The binder covers a mostly helical surface of the phosphatase SSU72, where hydrophobic side chains lie among polar, acidic and basic ones. The starting design is a helical minibinder of 63 residues.

Target sequence: MVRFAVICASNQNRSMEAHNVLLKNGFTVSSYGTGTMVRLPGPTIDKPNIYNFGTPYNDVYIELKGKDASLYQSNGLLLMLDRNRKIKTSPERFQESRKEFDVIITCEERCFDAVCEDLIQRGESHSNPVHVINVEIKDNYEEAMVGGRMILHLAKDIEQSKDLDEEIQPILDRFQQRYPNTSILHSVSFF

Starting design: RVPTREEVRRANPEEISRAIFEIAFYYNERYPDEDFDRFFELVKEARKNPSREKVLELLDVVE

This is the structural model for those sequences.
């Protein structure tokens, strides 16, 4: 069983969609954000809702519903938070986790860079190689849903591999052929 | 829950916006393995220019 991590900035949309899809398909999966704070849409672009990582999805759901149920229903945020709270209690930060993974999938280059940097700083691990794969996904609900399906197809090919280190490049080549408009990055960490 | 066609026909602009998300989340939850590009293209268009007609089109797909 491959140990998957799926990662975006705030552990709200893209990583939670991928988490949900992989979990429902029987994969071993965890999810994280790499940001310093959770940022969610507010009434205007200059008034976001800001929370610490670890603030339960349910607490945020109740707060935003109380502030303006009409707004947060109509922009999809309450639906997203309701989905999230059914998966796990709260958003988690990758840099604060001590868990080890075989494959880490990030949803944007900044997250990819942050993960790769954090793995280097951990430096003292003697575990097996870690494959970090970035699948560039725009942060909106419909793109996250499409992205989750792409990640599911990638995860299926990875899970079926008998020698991932040998097979990863053909797997990524086939993935890129299937999704030619999607930008991907790949790095291997040995520590 | 997915709204009924009658609820969509009576819906105000905020209810139309909400319906788009409700249908998209419903489809996504029920068919997580389906690679139906047409549906997600329709969702993208409905988000860009919300209307009753576009929401009814989404309902046609999820039936």
């Amino acid at each position: 069983m491959v140990r998957f991590a799926v990662i975006c900035a705030s552990n709200q949309n893209r990583s939670m969609e991928a988490h949900n899809v992989l979990l429902k398909n029987g994969f071993t999966v965890s999810s994280y954000g790499t940001g310093t704070m959770v940022r969610l849409p507010g009434p205007t672009i200059d008034k976001p809702n800001i929370y610490n990582f670890g603030t339960p999805y349910n607490d945020v759901y109740i707060e935003l519903k109380g502030k303006d149920a009409s707004l947060y229903q109509s922009n999809g945020l309450l639906l997203m938070l309701d989905r999230n709270r059914k998966i796990k209690t709260s958003p988690e930060r990758f840099q604060e986790s001590r868990k080890e993974f075989d494959v880490i999938i990030t949803c944007e280059e900044r997250c990819f860079d942050a993960v790769c940097e954090d793995l280097i700083q951990r430096g003292e691990s003697h575990s097996n190689p870690v494959h970090v794969i970035n699948v560039e996904i725009k942060d909106n609900y419909e793109e996250a849903m499409v992205g989750g399906r792409m990640i599911l197809h990638l995860a299926k090919d990875i899970e079926q591999s008998k020698d991932l280190d040998e097979e990863i490049q053909p797997i990524l080549d086939r993935f890129q052929q299937r999704y030619p408009n999607t930008s991907i990055l790949h790095s291997v960490s040995f520590f | 829950r997915v709204p009924t066609r009658e609820e969509v026909r009576r819906a105000n602009p905020e209810e139309i916006s909400r319906a788009i998300f409700e249908i998209a989340f419903y489809y996504n939850e029920r068919y997580p393995d389906e690679d139906f590009d047409r549906f997600f293209e329709l969702v993208k268009e409905a988000r860009k220019n919300p209307s009753r007609e576009k929401v009814l089109e989404l309902l046609d797909v999820v039936e």

All structures here are computed, as is every judgment of whether a substitution strengthens, weakens or maintains binding. Each round modifies the baseline, the best design up to that point.

## Round 1: F21E

F21E, compared with the starting design, is predicted to reduce affinity sharply. F21, on the binder's second helix, rests against target S74, N75, G76 and Y141. With glutamate there, the complex cannot be modelled reliably. Exchanging a broad ring for a charge that is costly to bury probably removes an anchor.

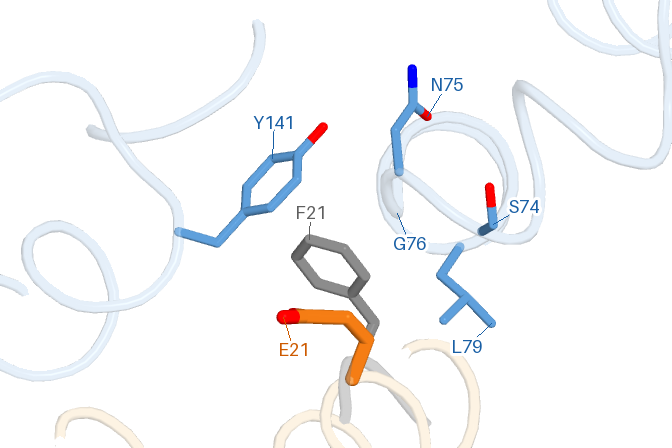
F21E beside target S74, N75, G76 and Y141, with the old side chain gray, the new one orange and target residues blue. Dashes in these pictures mark polar contacts in a single prediction; the discussion ignores those that don't recur across predictions.

## Round 2: N28R

According to the prediction, N28R makes the binder worse at holding the target. N28, late in the second helix, hydrogen-bonds to target E17 and R149 and touches M145. Arginine forms a salt bridge with E17 but loses the R149 bond and brings positive charge near target R83. Binder D33 gains bonds to R149 and H153, apparently too little to compensate.

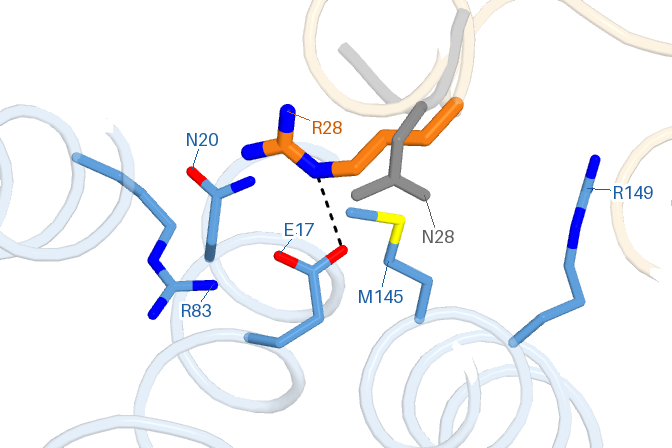
N28R among target E17, R83, M145 and R149.

## Round 3: R47E

With R47E in place, the binder is expected to bind far more weakly. R47, on the third helix, forms a salt bridge with target E142. The variant has no dependable pose, plausibly because reversing the charge turns attraction into repulsion.

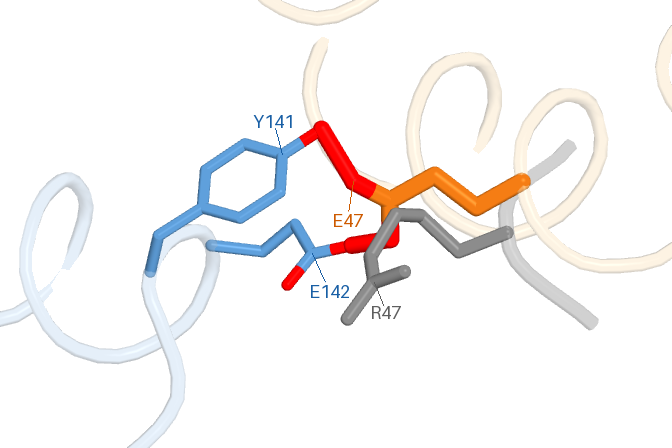
R47E near target Y141 and E142.

## Round 4: N28G/P32W

The computed effect of N28G/P32W is a large loss of binding. Glycine removes N28's polar side chain and can loosen a helix. Tryptophan adds bulk at a binder loop position where proline only grazes target V21, R149 and L152. No credible pose emerges, and either substitution could be responsible.

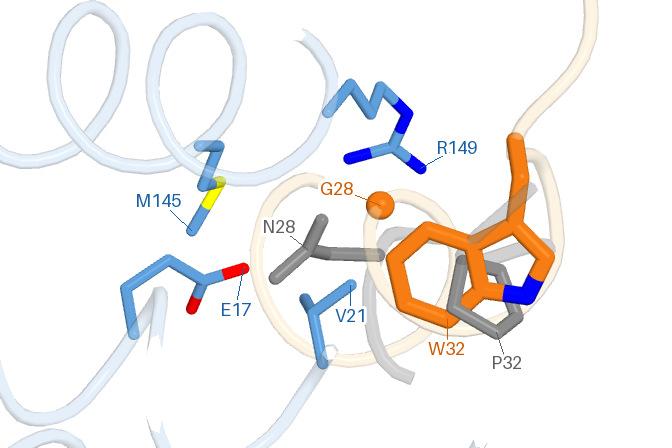
N28G/P32W laid onto the earlier pose, with target E17, V21, M145 and R149.

## Round 5: R18A

R18A is predicted to enhance affinity, and it becomes the baseline. Alanine, on the second helix, lies against target Q73 just as arginine does. One turn along, binder E22 gains a hydrogen bond to Q73, suggesting that the smaller side chain gives it room.

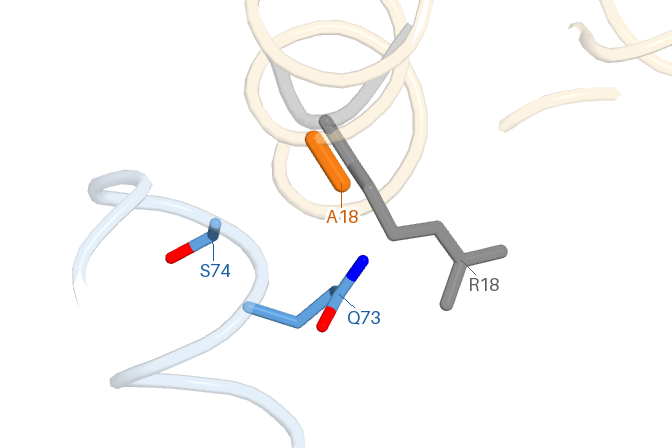
R18A next to target Q73 and S74.

## Round 6: E22T

In the prediction, E22T leaves the binder much worse at holding the target. Besides bonding to target Q73, E22 leans on L79. Threonine makes only marginal contact with either. It is probably too short, and its branching is also unfavorable in a helix.

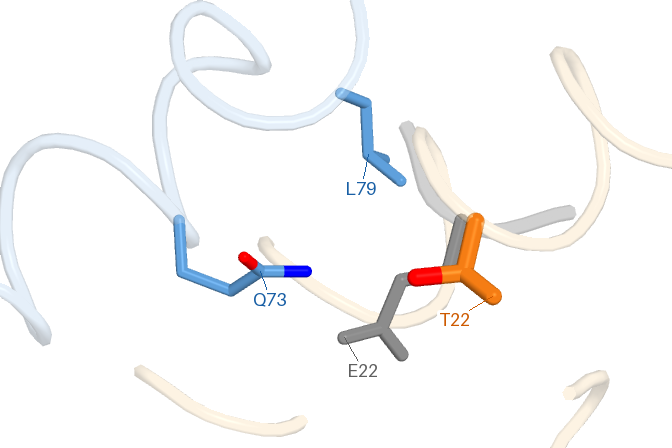
E22T with target Q73 and L79.

## Round 7: F21E

With F21E added to the R18A baseline, expected binding falls steeply. The ring that covers target S74, N75, G76 and Y141 is gone, and again the binder cannot be placed with confidence. The added bond to Q73 seems to be no substitute for it.

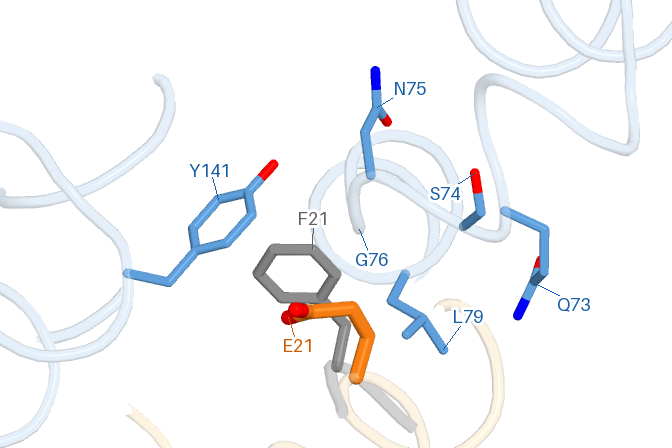
F21E surrounded by target Q73, S74, N75, G76, L79 and Y141.

## Round 8: A18I/E34D

Modelled binding with A18I/E34D is weaker than the baseline's. Isoleucine touches target S74 as well as Q73, but binder E22 loses its bond to Q73 and binder F25 loses contact with target Y141. On the third helix, position 34 gives up its backbone hydrogen bond to target R149, and the backbone of binder P32 makes one instead. This round alone cannot separate the substitutions.

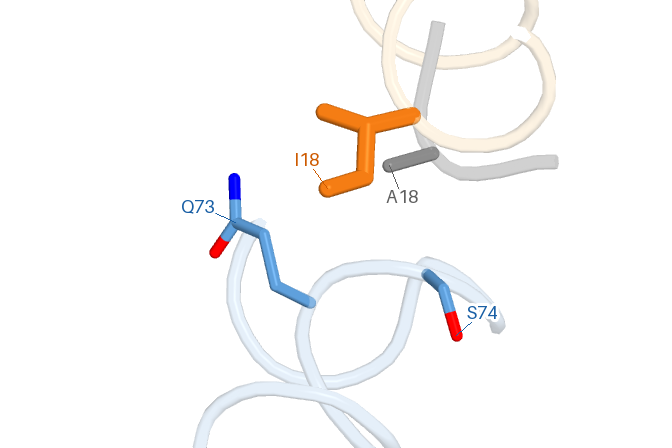
A18I beside target Q73 and S74.

## Round 9: E34D

E34D alone is predicted to leave affinity about the same, so the baseline stays. The backbone bond to target R149 again passes from binder position 34 to P32, seemingly an even exchange. This points to A18I as the cause of the previous loss, perhaps because its bulk disturbs the pairing of binder E22 with target Q73.

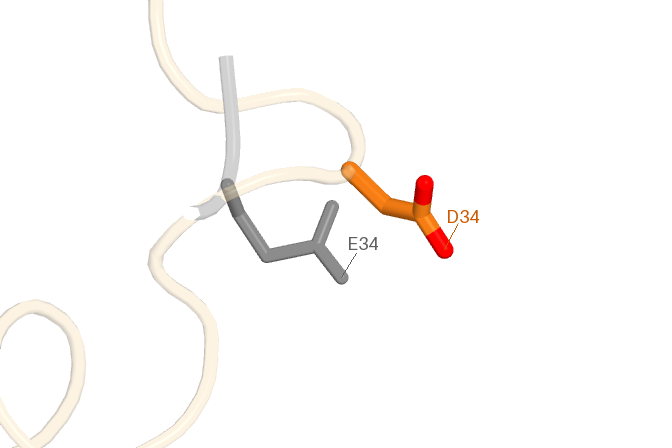
E34D, with the old binder laid onto the new pose and no target residue close enough to draw.

## Round 10: F40K

According to the calculation, F40K greatly weakens the binder's hold. F40, on the third helix, sits against target M145, V146 and R149. Lysine yields no trustworthy pose, and its charge likely suits neither the hydrophobic pair nor the arginine.

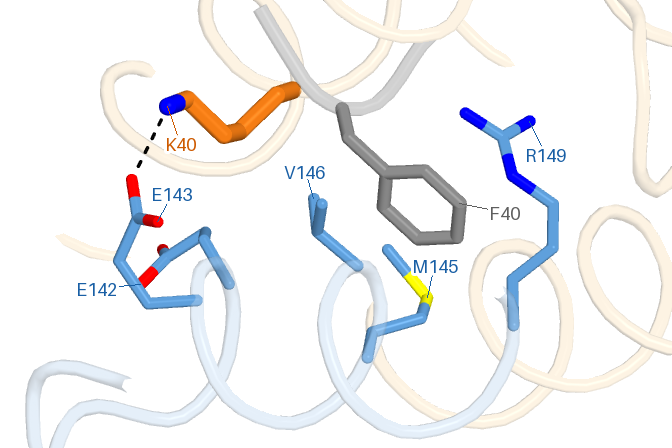
F40K facing target E142, E143, M145, V146 and R149.

## Round 11: N28W

With N28W, the binder is expected to bind much less well. Tryptophan contacts target E17 and M145 and bonds to R149 through its backbone, but the hydrogen bond to E17 disappears. Binder D33 again gains bonds to R149 and H153. However, binder S17, F40 and K44 lose contacts with target S74, M145 and E143, respectively. Such scattered losses suggest that the large ring shifts the binder's seating.

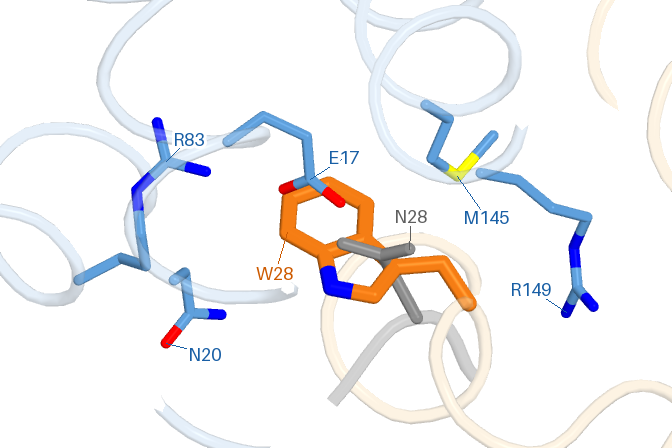
N28W among target E17, N20, R83, M145 and R149.

## Round 12: E22N

The predicted effect of E22N is a large drop in binding. Asparagine keeps the hydrogen bond to target Q73 but no longer rests on L79. That bond alone appears insufficient when the side chain is shorter and uncharged.

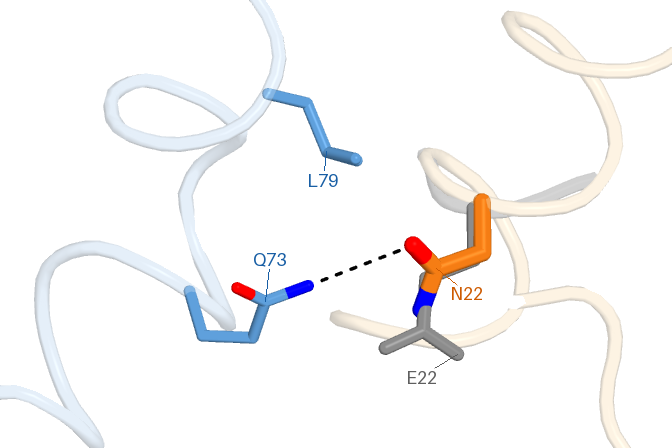
E22N with target Q73 and L79.

## Round 13: E22Q

E22Q is predicted to reduce affinity, though less severely than E22T or E22N. Glutamine matches glutamate's length yet only brushes target Q73 and L79, and binder S17 loses its bond to the backbone of target S74. Taken together, the variants suggest that both reach and the carboxylate matter here.

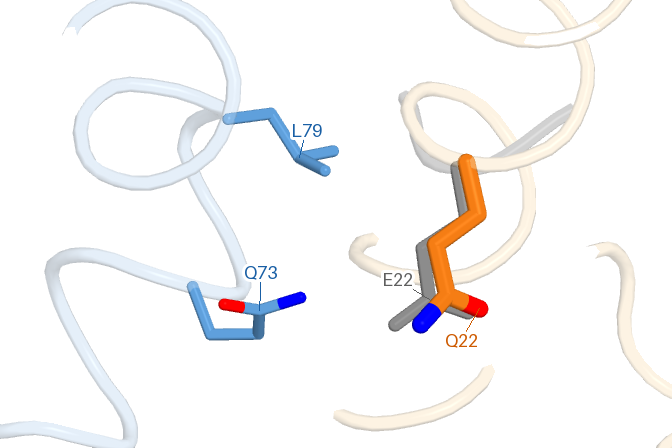
E22Q near target Q73 and L79.

## Round 14: E29D/F40M

By the prediction, E29D/F40M makes the binder better at holding the target, and both substitutions enter the baseline. In the loop after the second helix, D29 keeps the salt bridge to target K24 and now also packs against it, while dropping the hydrogen bond to N20. M40 stays on target M145 and V146 but touches E142 in place of R149, which gains a salt bridge with binder D33. Flexible methionine may fit this hydrophobic patch well, but neither substitution is tested alone, so the credit is shared.

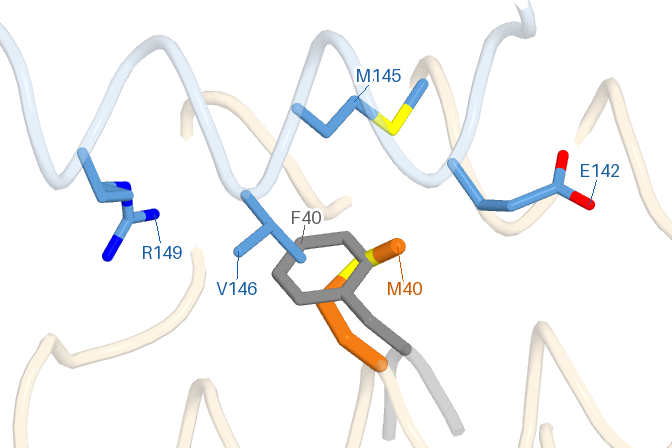
F40M with target E142, M145, V146 and R149.

## Round 15: F25R

With F25R in place, expected binding is far weaker. F25, on the second helix, fills a hydrophobic site formed by target L79, M80, Y141 and M145. Arginine trades that packing for a salt bridge with target E17, close to the like charge of R83. Binder N28 picks up a bond to R149, but binder E22 loses both Q73 and L79. The new polar contacts seem a poor replacement for the ring.

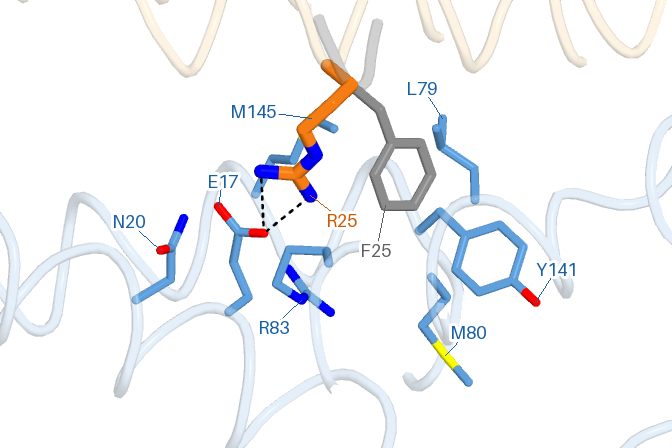
F25R among target E17, L79, M80, R83, Y141 and M145.

## Round 16: F25Y

The computed effect of F25Y is weaker binding, a milder loss than with arginine. Tyrosine retains target L79, M80 and M145 but loses Y141, while binder R47 adds packing against target E142. The hydroxyl finds no hydrogen-bond partner on the target and may nudge the ring out of position.

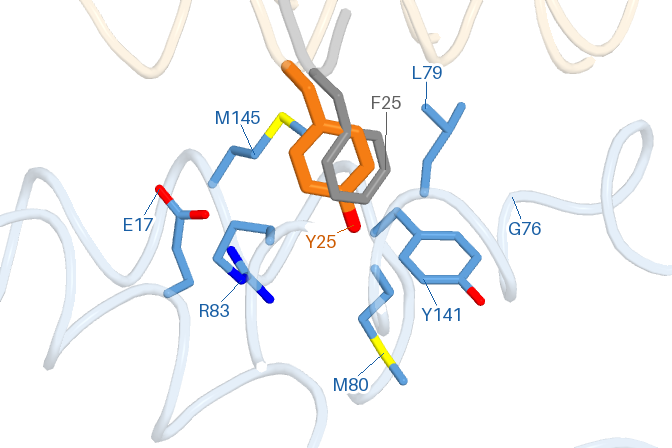
F25Y with target L79, M80, Y141 and M145.

## Round 17: Y31L

Y31L is predicted to enhance affinity and joins the baseline. This loop residue bonds to target R149 through its backbone both before and after. Binder D33 gains a salt bridge with target R178, which may help. On the other hand, binder N28 loses its bond to target E17, binder F36 loses contact with M145, and binder R30 approaches the like charge of target K24. These mixed changes do not clearly explain the gain.

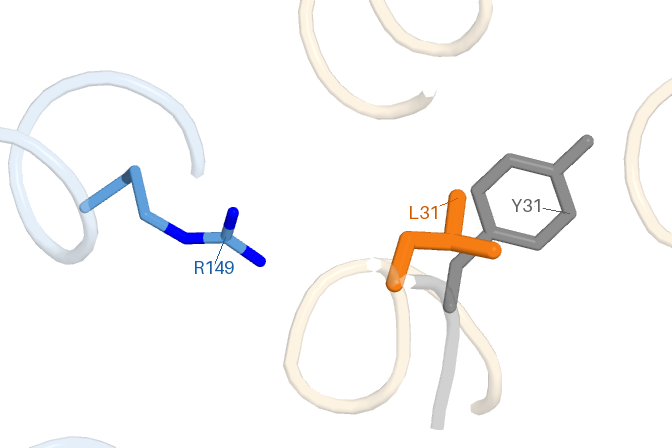
Y31L near target R149.

## Round 18: F21E/L31F

According to the prediction, F21E/L31F makes the binder far worse at holding the target. No reliable pose remains to show either the site around target G76 and Y141 or the loop's bond to R149. F21E alone has the same effect in earlier baselines, so it is the likely cause, and L31F cannot be judged.

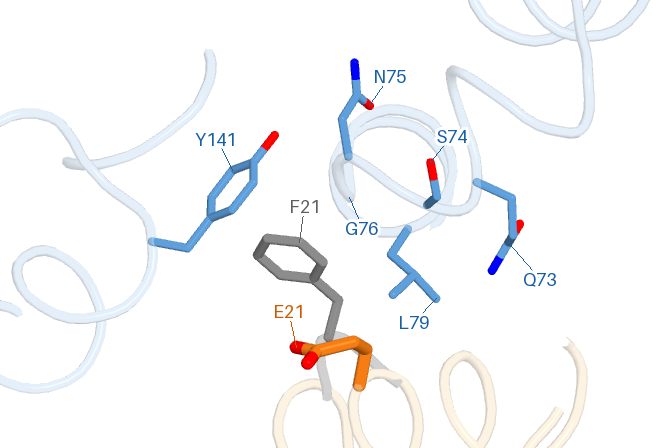
F21E beside target S74, N75, G76 and Y141.

## The resulting design

The best design carries R18A/E29D/Y31L/F40M and is predicted to bind far better than the start, with a confidently modelled interface.

Final sequence: RVPTREEVRRANPEEISAAIFEIAFYYNDRLPDEDFDRFMELVKEARKNPSREKVLELLDVVE

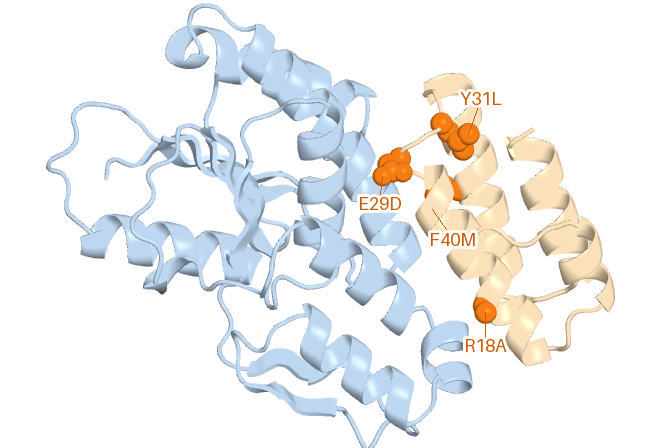
The whole final complex, with the target pale blue, the binder pale orange and side chains that differ from the start as orange spheres.

## What this target wants

The predictions favor a hydrophobic center: binder F21 over target S74, N75, G76 and Y141, and binder F25 against L79, M80, Y141 and M145. Binder position 40 suits a hydrophobic side chain on target M145 and V146, with methionine in the best design. Avoid the charged replacements tried at these positions; at 25, even an added hydroxyl is disfavored.

Around that center, they favor a small residue at binder position 18, glutamate at 22 to reach target Q73 and L79, and a positive side chain at 47 opposite target E142. Asparagine at binder position 28 fares better than bulky arginine or tryptophan, and leucine at 31 better than tyrosine, while 34 accepts either acid. The best model also pairs binder D29 with target K24, and binder D33 with R149 and R178, though their individual contributions are untested. Avoid pursuing a new salt bridge at the expense of the central packing.